Interviewer: How does a small protein grip a surface where aromatic rings, which favor being covered, sit beside positive charges, which favor water? That is the problem posed by this site on the Antirepressor protein C-terminal domain-containing protein from Vibrionaceae.

The target sequence is: MLKLNPYLTSIIKAMQDGHWFEQCADYRVTHTSFIGSRGFNIKLNHRTVFKLFREGLITYQTIYPYGVKRYVFELTQEGRALNVSNH

The starting design, an 88-residue minibinder, is: SLDERIFEKFKNEVFNLVPEEIKRELKEAGRKGDKYLLAQTQEKLYNFIQSSPRVQNLIKKYSKILRVPEDLLTVFLEEYVTEAAINQ

Backbone model:
């Protein structure tokens, strides 16, 4: 059974509310940090994103704005359906 | 978790294959806070990862084990190798 700590729960809840985040996947850019949609103030790191992806809660699409490869992360069907209201 | 342990093993296997010159430069860039050197050395790391048959085989192997696409796994690997080299 998947257990989400409050930090992971806050990320999923924000994404259920319509937020997303992106990551640059192009080595020519010196910054590989995650950039969230407006109002998404939760700090992300690679370990967290890896965990959410591996648990099947998020997925990504690849885009090439101005020739720069980026991943846009979004909830899977499972992530959208997950009940993150207080237990 | 088991997944974190598996990824750590994967990262360590790759780290041991990374040329010492690259690891030394990453450590120096981190010590100095030198963003230019960091970017240059990360490009060297990227090129090594892309051209090394041994590393590519590990990426294919662990992509199947962890059920993570190779492209995404490679980006995570680059960041973890960089972190490990800076903190060595």
């Amino acid at each position: 059974m998947l257990k989400l700590n409050p930090y992971l729960t806050s990320i999923i809840k924000a994404m259920q509310d319509g937020h997303w985040f992106e990551q640059c996947a192009d080595y020519r850019v010196t910054h590989t940090s995650f950039i969230g949609s407006r109002g998404f103030n939760i700090k992300l790191n690679h370990r967290t994103v890896f965990k959410l992806f591996r648990e099947g809660l998020i997925t990504y699409q690849t885009i090439y704005p101005y020739g720069v490869k980026r991943y846009v992360f979004e909830l899977t069907q499972e992530g959208r359906a997950l009940n993150v209201s207080n237990h | 978790s088991l997944d974190e342990r598996i990824f750590e093993k994967f990262k360590n296997e790759v780290f041991n294959l990374v040329p010492e010159e690259i690891k030394r430069e990453l450590k120096e860039a981190g010590r100095k806070g030198d963003k230019y050197l960091l970017a240059q050395t990360q490009e060297k790391l990227y090129n090594f990862i892309q051209s090394s048959p041994r590393v590519q085989n590990l990426i294919k192997k662990y992509s199947k084990i962890l059920r993570v696409p190779e492209d995404l796994l490679t980006v995570f690997l680059e960041e973890y190798v960089t972190e490990a080299a800076i903190n060595q």

Designer: All the structures and binding effects here are computed rather than measured. In the starting model, the binder's fifth helix and the loop before it lie against target His46, Phe50, Phe53 and Tyr60. Its first helix reaches target Phe50 and Arg54, and its third meets target Tyr27. Each round compares a substitution in the binder with the parent, the best design so far.

Interviewer: Would the Asp3Tyr variant be a stronger or a weaker candidate for binding the target?

Designer: Neither; it is predicted to be about equivalent. Asp3, in the first helix, forms a salt bridge with target Arg54, whereas tyrosine rests against that arginine. One interaction plausibly makes up for the other, and the parent stays.

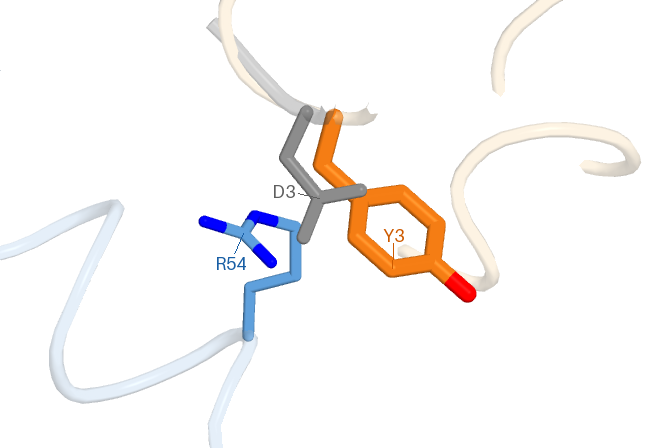
Asp3Tyr beside target Arg54, with the old side chain gray, the new one orange and the target blue. Each close-up shows one of several predicted models, with close polar atoms joined by dashes; some don't hold up in repeat predictions, and the text doesn't count them.

Interviewer: Is binding better after Glu43Lys, or not?

Designer: It's predicted to be worse. Glu43, in the third helix, lies against target Tyr27, and with lysine the binder has no reliable placement. Reversing the charge may be unwelcome near target Arg28.

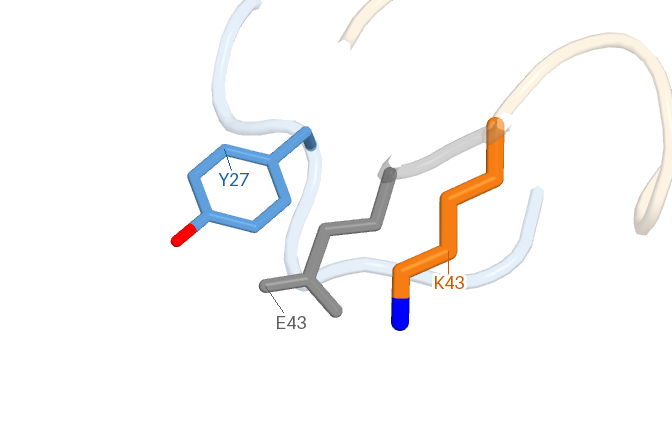
Glu43Lys with target Tyr27.

Interviewer: Does Glu4Gln improve binding, or is it a liability?

Designer: It's a predicted liability. Glu4, in the first helix, has no consistent partner on the target, yet glutamine leaves the docking uncertain. The contacts don't explain this, though the similar shapes of these side chains suggest that the lost charge matters.

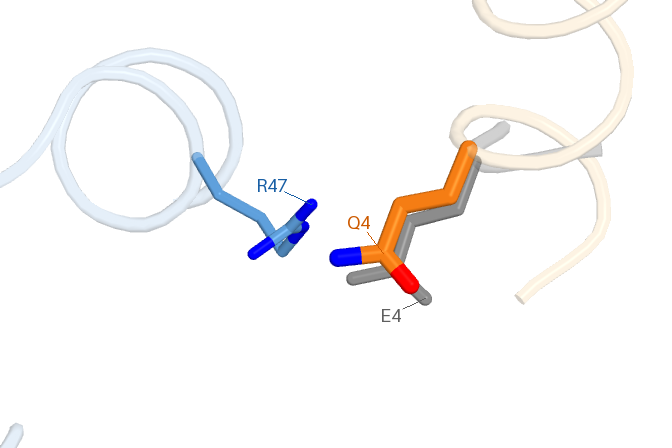
Glu4Gln with target Arg47.

Interviewer: Would Val75Leu make the binder better?

Designer: Probably not; the prediction looks worse. Val75, in the fifth helix, only grazes target Gln23, Ala25 and Tyr71. Leucine yields no dependable model of the complex, so perhaps there is too little room for a larger hydrophobic group.

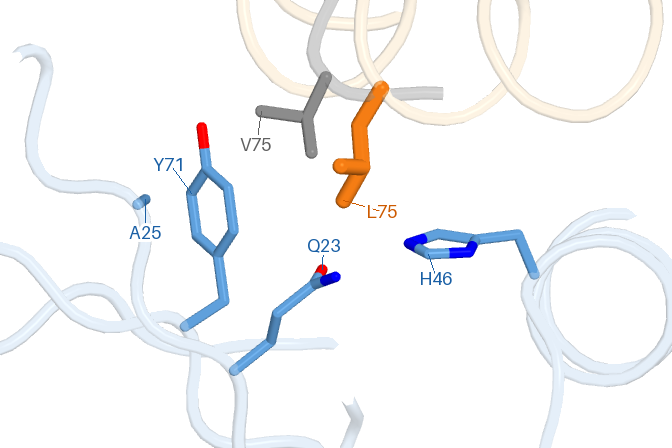
Val75Leu among target Gln23, Ala25, His46 and Tyr71.

Interviewer: Would Glu79Pro be a stronger or a weaker candidate?

Designer: Weaker, by the prediction. Binder Glu79 hydrogen-bonds to target Thr32 and leans on target His46, while the proline variant cannot be placed with confidence. Proline removes the carboxylate and lacks a backbone amide hydrogen, so it may also distort the fifth helix.

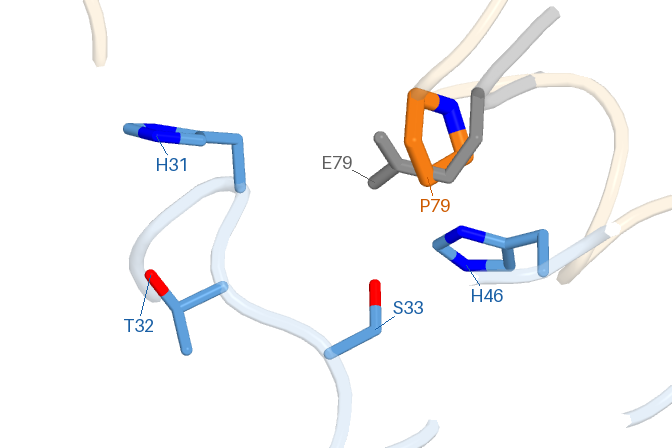
Glu79Pro near target His31, Thr32, Ser33 and His46.

Interviewer: Is binding better after Phe76Leu, or not?

Designer: Better, yes, as modelled, and this becomes the parent. Phe76, in the fifth helix, meets target His46, Val49 and Phe50, and leucine keeps His46 and Phe50. Binder Leu73 now reaches target Phe50, binder Asp71 meets target Tyr71, and binder Glu79 hydrogen-bonds to target His46. Some packing on target Phe53 goes, as does binder Tyr80's hydrogen bond to the target Arg47 backbone. The smaller side chain may let the helix settle more comfortably.

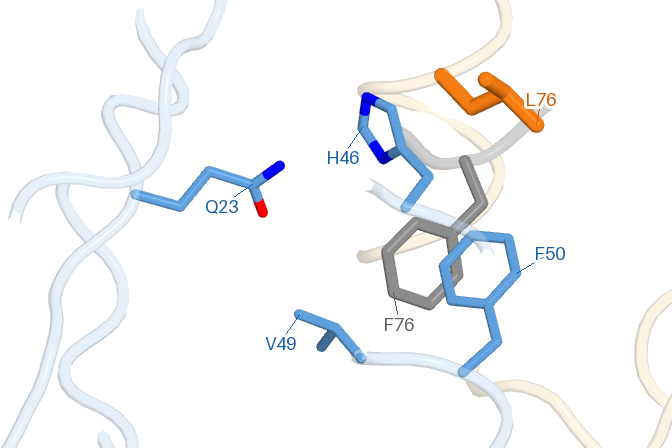
Phe76Leu with target Gln23, His46, Val49 and Phe50.

Interviewer: Does Glu43Arg improve binding, or is it a liability?

Designer: It's predicted to be a severe liability. The parent's glutamate sits against target Tyr27, but arginine gives no trustworthy arrangement. Together with lysine, this suggests that a long, positive side chain suits the position poorly.

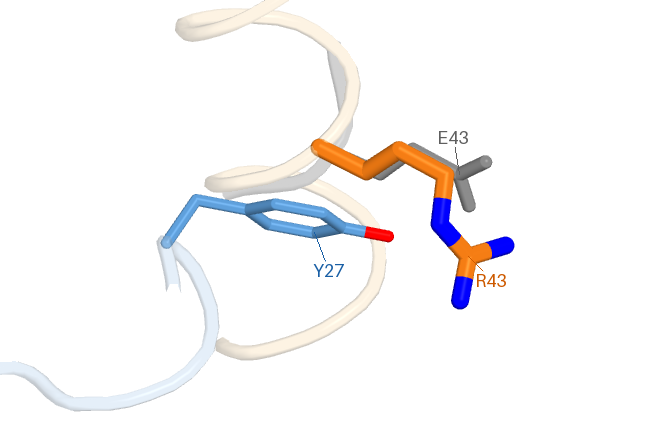
Glu43Arg near target Tyr27, with the variant laid onto the parent's pose.

Interviewer: Would Phe7Asp make the binder better?

Designer: Probably not; it looks far worse in the prediction. Phe7, in the first helix, covers part of target Phe50, and with aspartate the docking becomes unreliable. A small charged group is presumably a poor replacement for ring-against-ring packing, and costly to shield from water.

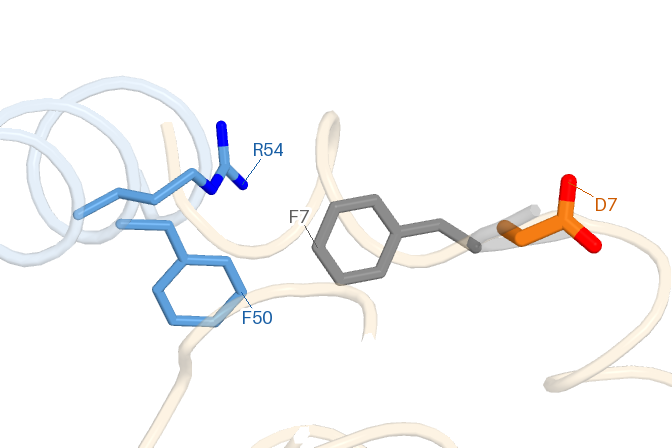
Phe7Asp near target Phe50 and Arg54, with the variant laid onto the parent's pose.

Interviewer: Would Glu43Asp be a stronger or a weaker candidate?

Designer: Much weaker, the prediction says. Glutamate's contact with target Tyr27 again gives way to an uncertain placement. Aspartate keeps the charge but is one methylene shorter, so charge alone cannot explain this position. Glutamate's reach probably matters too.

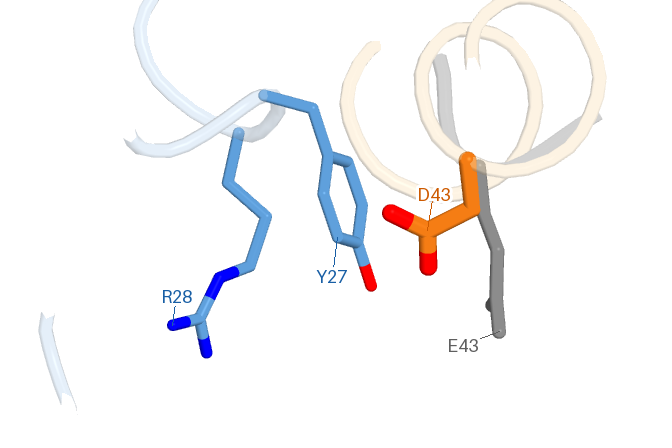
Glu43Asp near target Tyr27 and Arg28, with the variant laid onto the parent's pose.

Interviewer: Is binding better after Glu78Ile, or not?

Designer: No, it's computed to be worse. Glu78, in the fifth helix, just brushes target Tyr27, while isoleucine packs against it, so the contacts don't account for the decline. Isoleucine branches close to the backbone, which may be awkward in this helix.

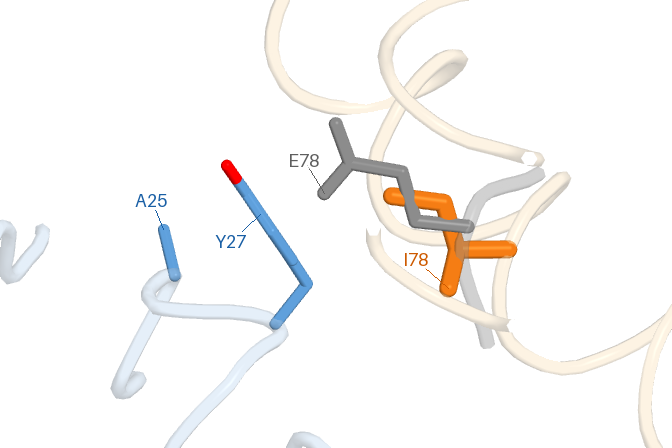
Glu78Ile with target Ala25 and Tyr27.

Interviewer: Does Leu66Tyr improve binding, or is it a liability?

Designer: It's a liability in the model. Leu66, ending the fourth helix, makes a backbone hydrogen bond to target Arg54. Tyrosine instead lies against target Phe50 and Arg54, and the binder shifts. New packing appears nearby, but binder Glu43 and Tyr46 both leave target Tyr27. Accommodating the ring seems to cost the third helix its hold.

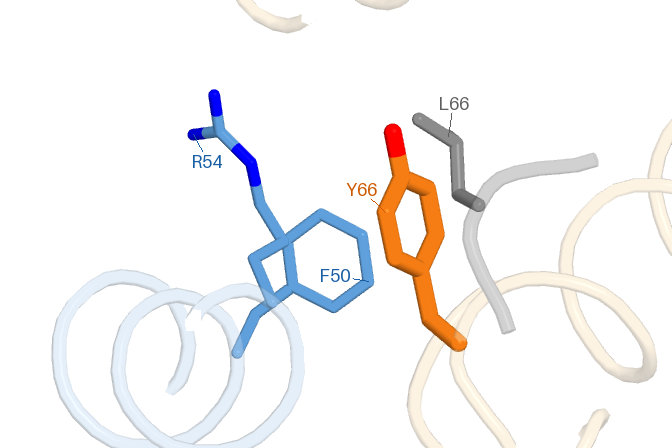
Leu66Tyr with target Phe50 and Arg54, the old binder laid onto the new pose.

Interviewer: Would Asp71Trp make the binder better?

Designer: Probably not; predicted binding looks about unchanged. Binder Asp71, early in the fifth helix, touches target Tyr71. Tryptophan keeps that contact, adds target Tyr60 and Phe73, and hydrogen-bonds to that Tyr60. However, the binder moves and its Leu72 loses those same rings, so the gain apparently cancels out. The parent keeps aspartate.

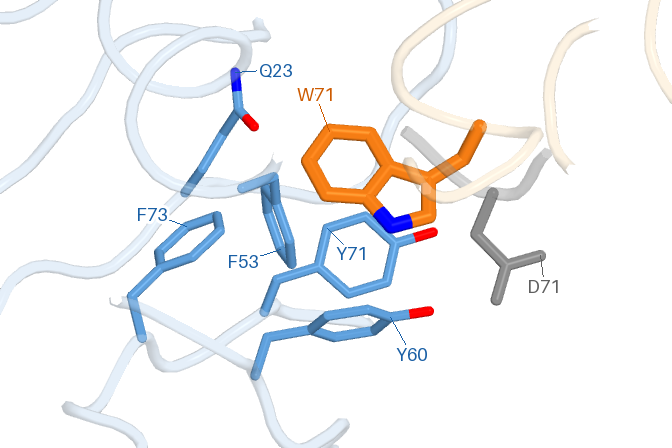
Asp71Trp among target Gln23, Phe53, Tyr60, Tyr71 and Phe73.

Interviewer: Would Tyr80Ala be a stronger or a weaker candidate?

Designer: Stronger, it seems from the prediction, so Ala80 joins Leu76 in the parent. By now Tyr80, in the fifth helix, has no stable target contact, whereas alanine nestles against target His46. The binder shifts, bringing its Asp3 and Glu4 onto target Phe50 and its Phe7 onto target His46, while its Leu72, Leu73 and Val75 give up some packing. Removing the bulky ring may let the first helix approach.

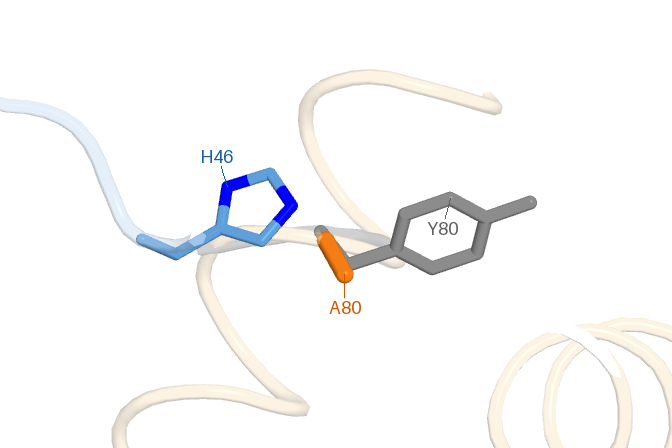
Tyr80Ala with target His46, the old binder laid onto the new pose.

Interviewer: Is binding better after Ala80Asp, or not?

Designer: It's predicted to be far worse. Alanine fits against target His46, while aspartate leaves no convincing bound arrangement. This spot is probably too confined for a carboxylate that needs water around it.

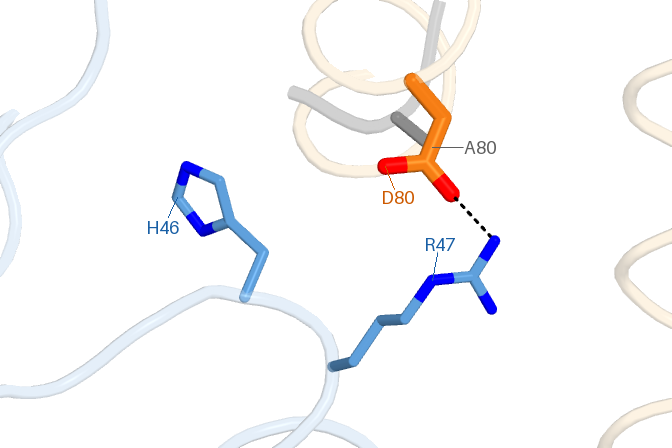
Ala80Asp beside target His46 and Arg47.

Interviewer: Does Glu4Ala improve binding, or is it a liability?

Designer: It's a large predicted liability. In this parent Glu4 lies against target Phe50, which alanine scarcely reaches, and binder Pro69 also loses target Tyr60. Lost packing may contribute, but glutamine fares poorly too, pointing to a role for negative charge near target Arg47 and Lys51.

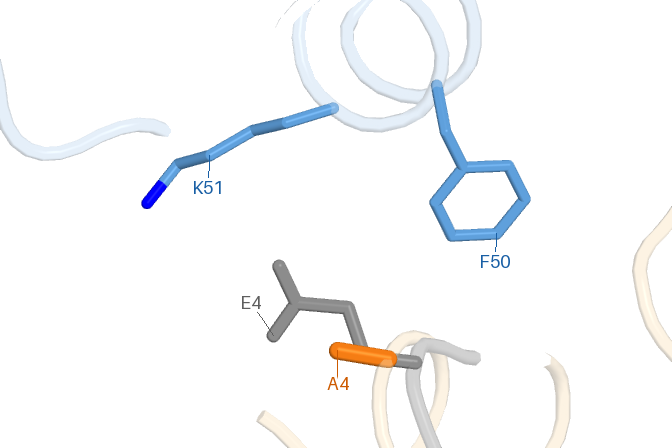
Glu4Ala with target Phe50 and Lys51.

Interviewer: Would Glu83Val make the binder better?

Designer: Probably not; it looks worse as modelled. Glu83, late in the fifth helix, forms a salt bridge with target Arg47. Valine trades it for contact with target His46, and binder Glu79 loses a hydrogen bond to target Gln23. The nonpolar contact apparently cannot repay those polar losses.

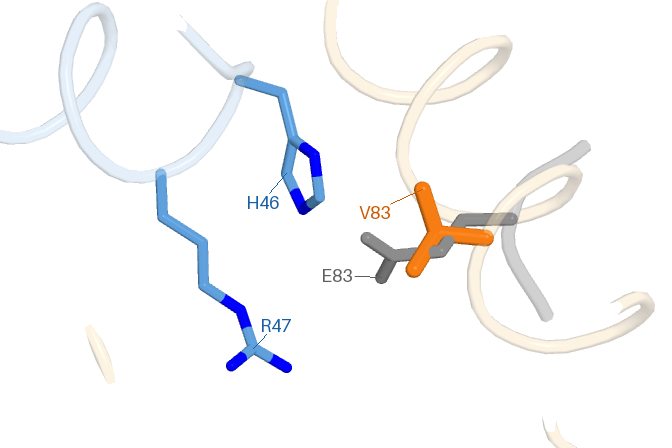
Glu83Val with target His46 and Arg47.

Interviewer: Would Val75Ser be a stronger or a weaker candidate?

Designer: Stronger, by the prediction, and Ser75 is carried forward. In this parent, valine presses against target Gln23 and Tyr71. Serine instead hydrogen-bonds to that glutamine, though binder Val68 loses contact with target Phe50. A small hydroxyl plausibly suits the neighboring amide better than hydrocarbon does, which also fits leucine's poor showing.

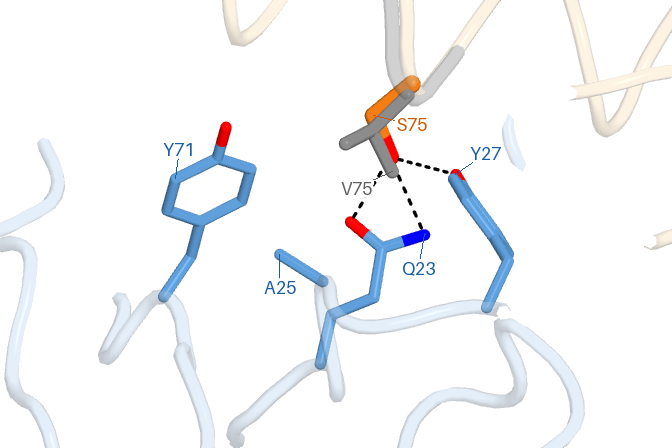
Val75Ser among target Gln23, Ala25, Tyr27 and Tyr71.

Interviewer: Is binding better after Glu4Asp, or not?

Designer: Not better; it's predicted to be about the same, so Glu4 stays. Aspartate only skims target Phe50, where glutamate packs, and binder Val68 regains that ring. Alanine loses the same packing and fares far worse, so charge looks more important here than length.

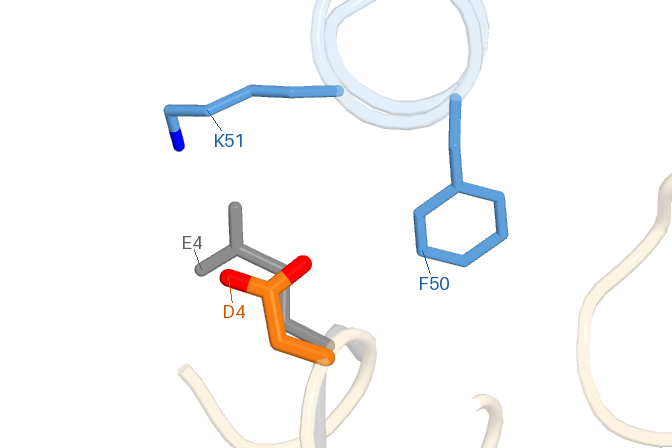
Glu4Asp with target Phe50 and Lys51.

Interviewer: Does Glu78Met improve binding, or is it a liability?

Designer: It improves predicted binding and is kept. Glu78 has no lasting target contact in this parent, while methionine lies against target Tyr27. Binder Val68 picks up target Phe50 and binder Ser75 picks up target Tyr71, though binder Glu79 loses its packing on target Thr32. Isoleucine also reaches that Tyr27, so methionine's flexible, unbranched shape may make the difference, although the two enter different parents.

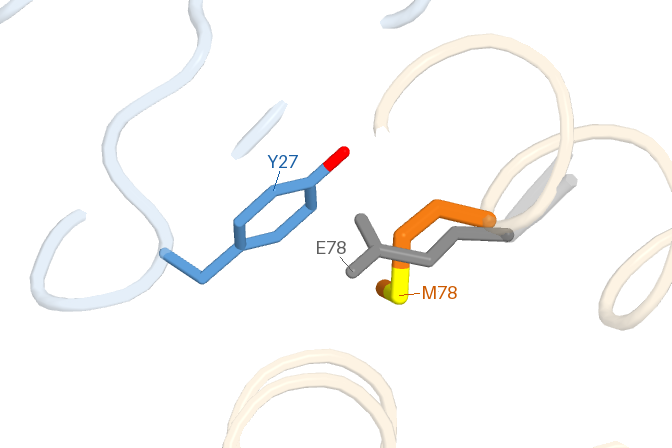
Glu78Met with target Tyr27.

Interviewer: Which design comes out best overall?

Designer: The one carrying Val75Ser+Phe76Leu+Glu78Met+Tyr80Ala, all in the fifth helix. It is predicted to bind far better than the start, with a confidently modelled interface.

Its sequence is: SLDERIFEKFKNEVFNLVPEEIKRELKEAGRKGDKYLLAQTQEKLYNFIQSSPRVQNLIKKYSKILRVPEDLLTSLLMEAVTEAAINQ

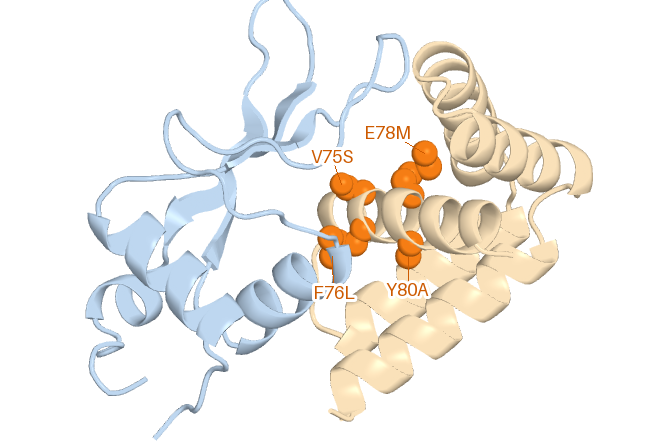
The whole final complex, with the target pale blue, the binder pale orange and the side chains that differ from the start as orange spheres.

Interviewer: What does this target want from a binder?

Designer: The predictions favor a hydrophobic center without excess bulk. Binder Phe7, Leu66, Val68 and Leu76 gather around target Phe50, while binder Pro69 and Leu72 cover target Phe53 and Tyr60. Facing target His46, leucine at binder position 76 and alanine at 80 are preferred to aromatic rings. Target Tyr27 is best served by binder Glu43 and a flexible Met78, alongside binder Gln42 and Tyr46.

Around that center, they favor matched polar groups: a small hydroxyl at binder position 75 for target Gln23, glutamate at 79 for target Ser33, glutamate at 83 for target Arg47, and either acidic residue at 4. Binder positions 3 and 71 tolerate tyrosine and tryptophan respectively, without clear benefit.

In the binder, the predictions argue against aspartate at 7 or 80, neutralizing 4, shortening Glu43 or reversing its charge, and proline at 79. They also disfavor added bulk at 66 or 75, isoleucine at 78 and valine at 83. A new hydrophobic contact is favored only when the rest of the interface accommodates it.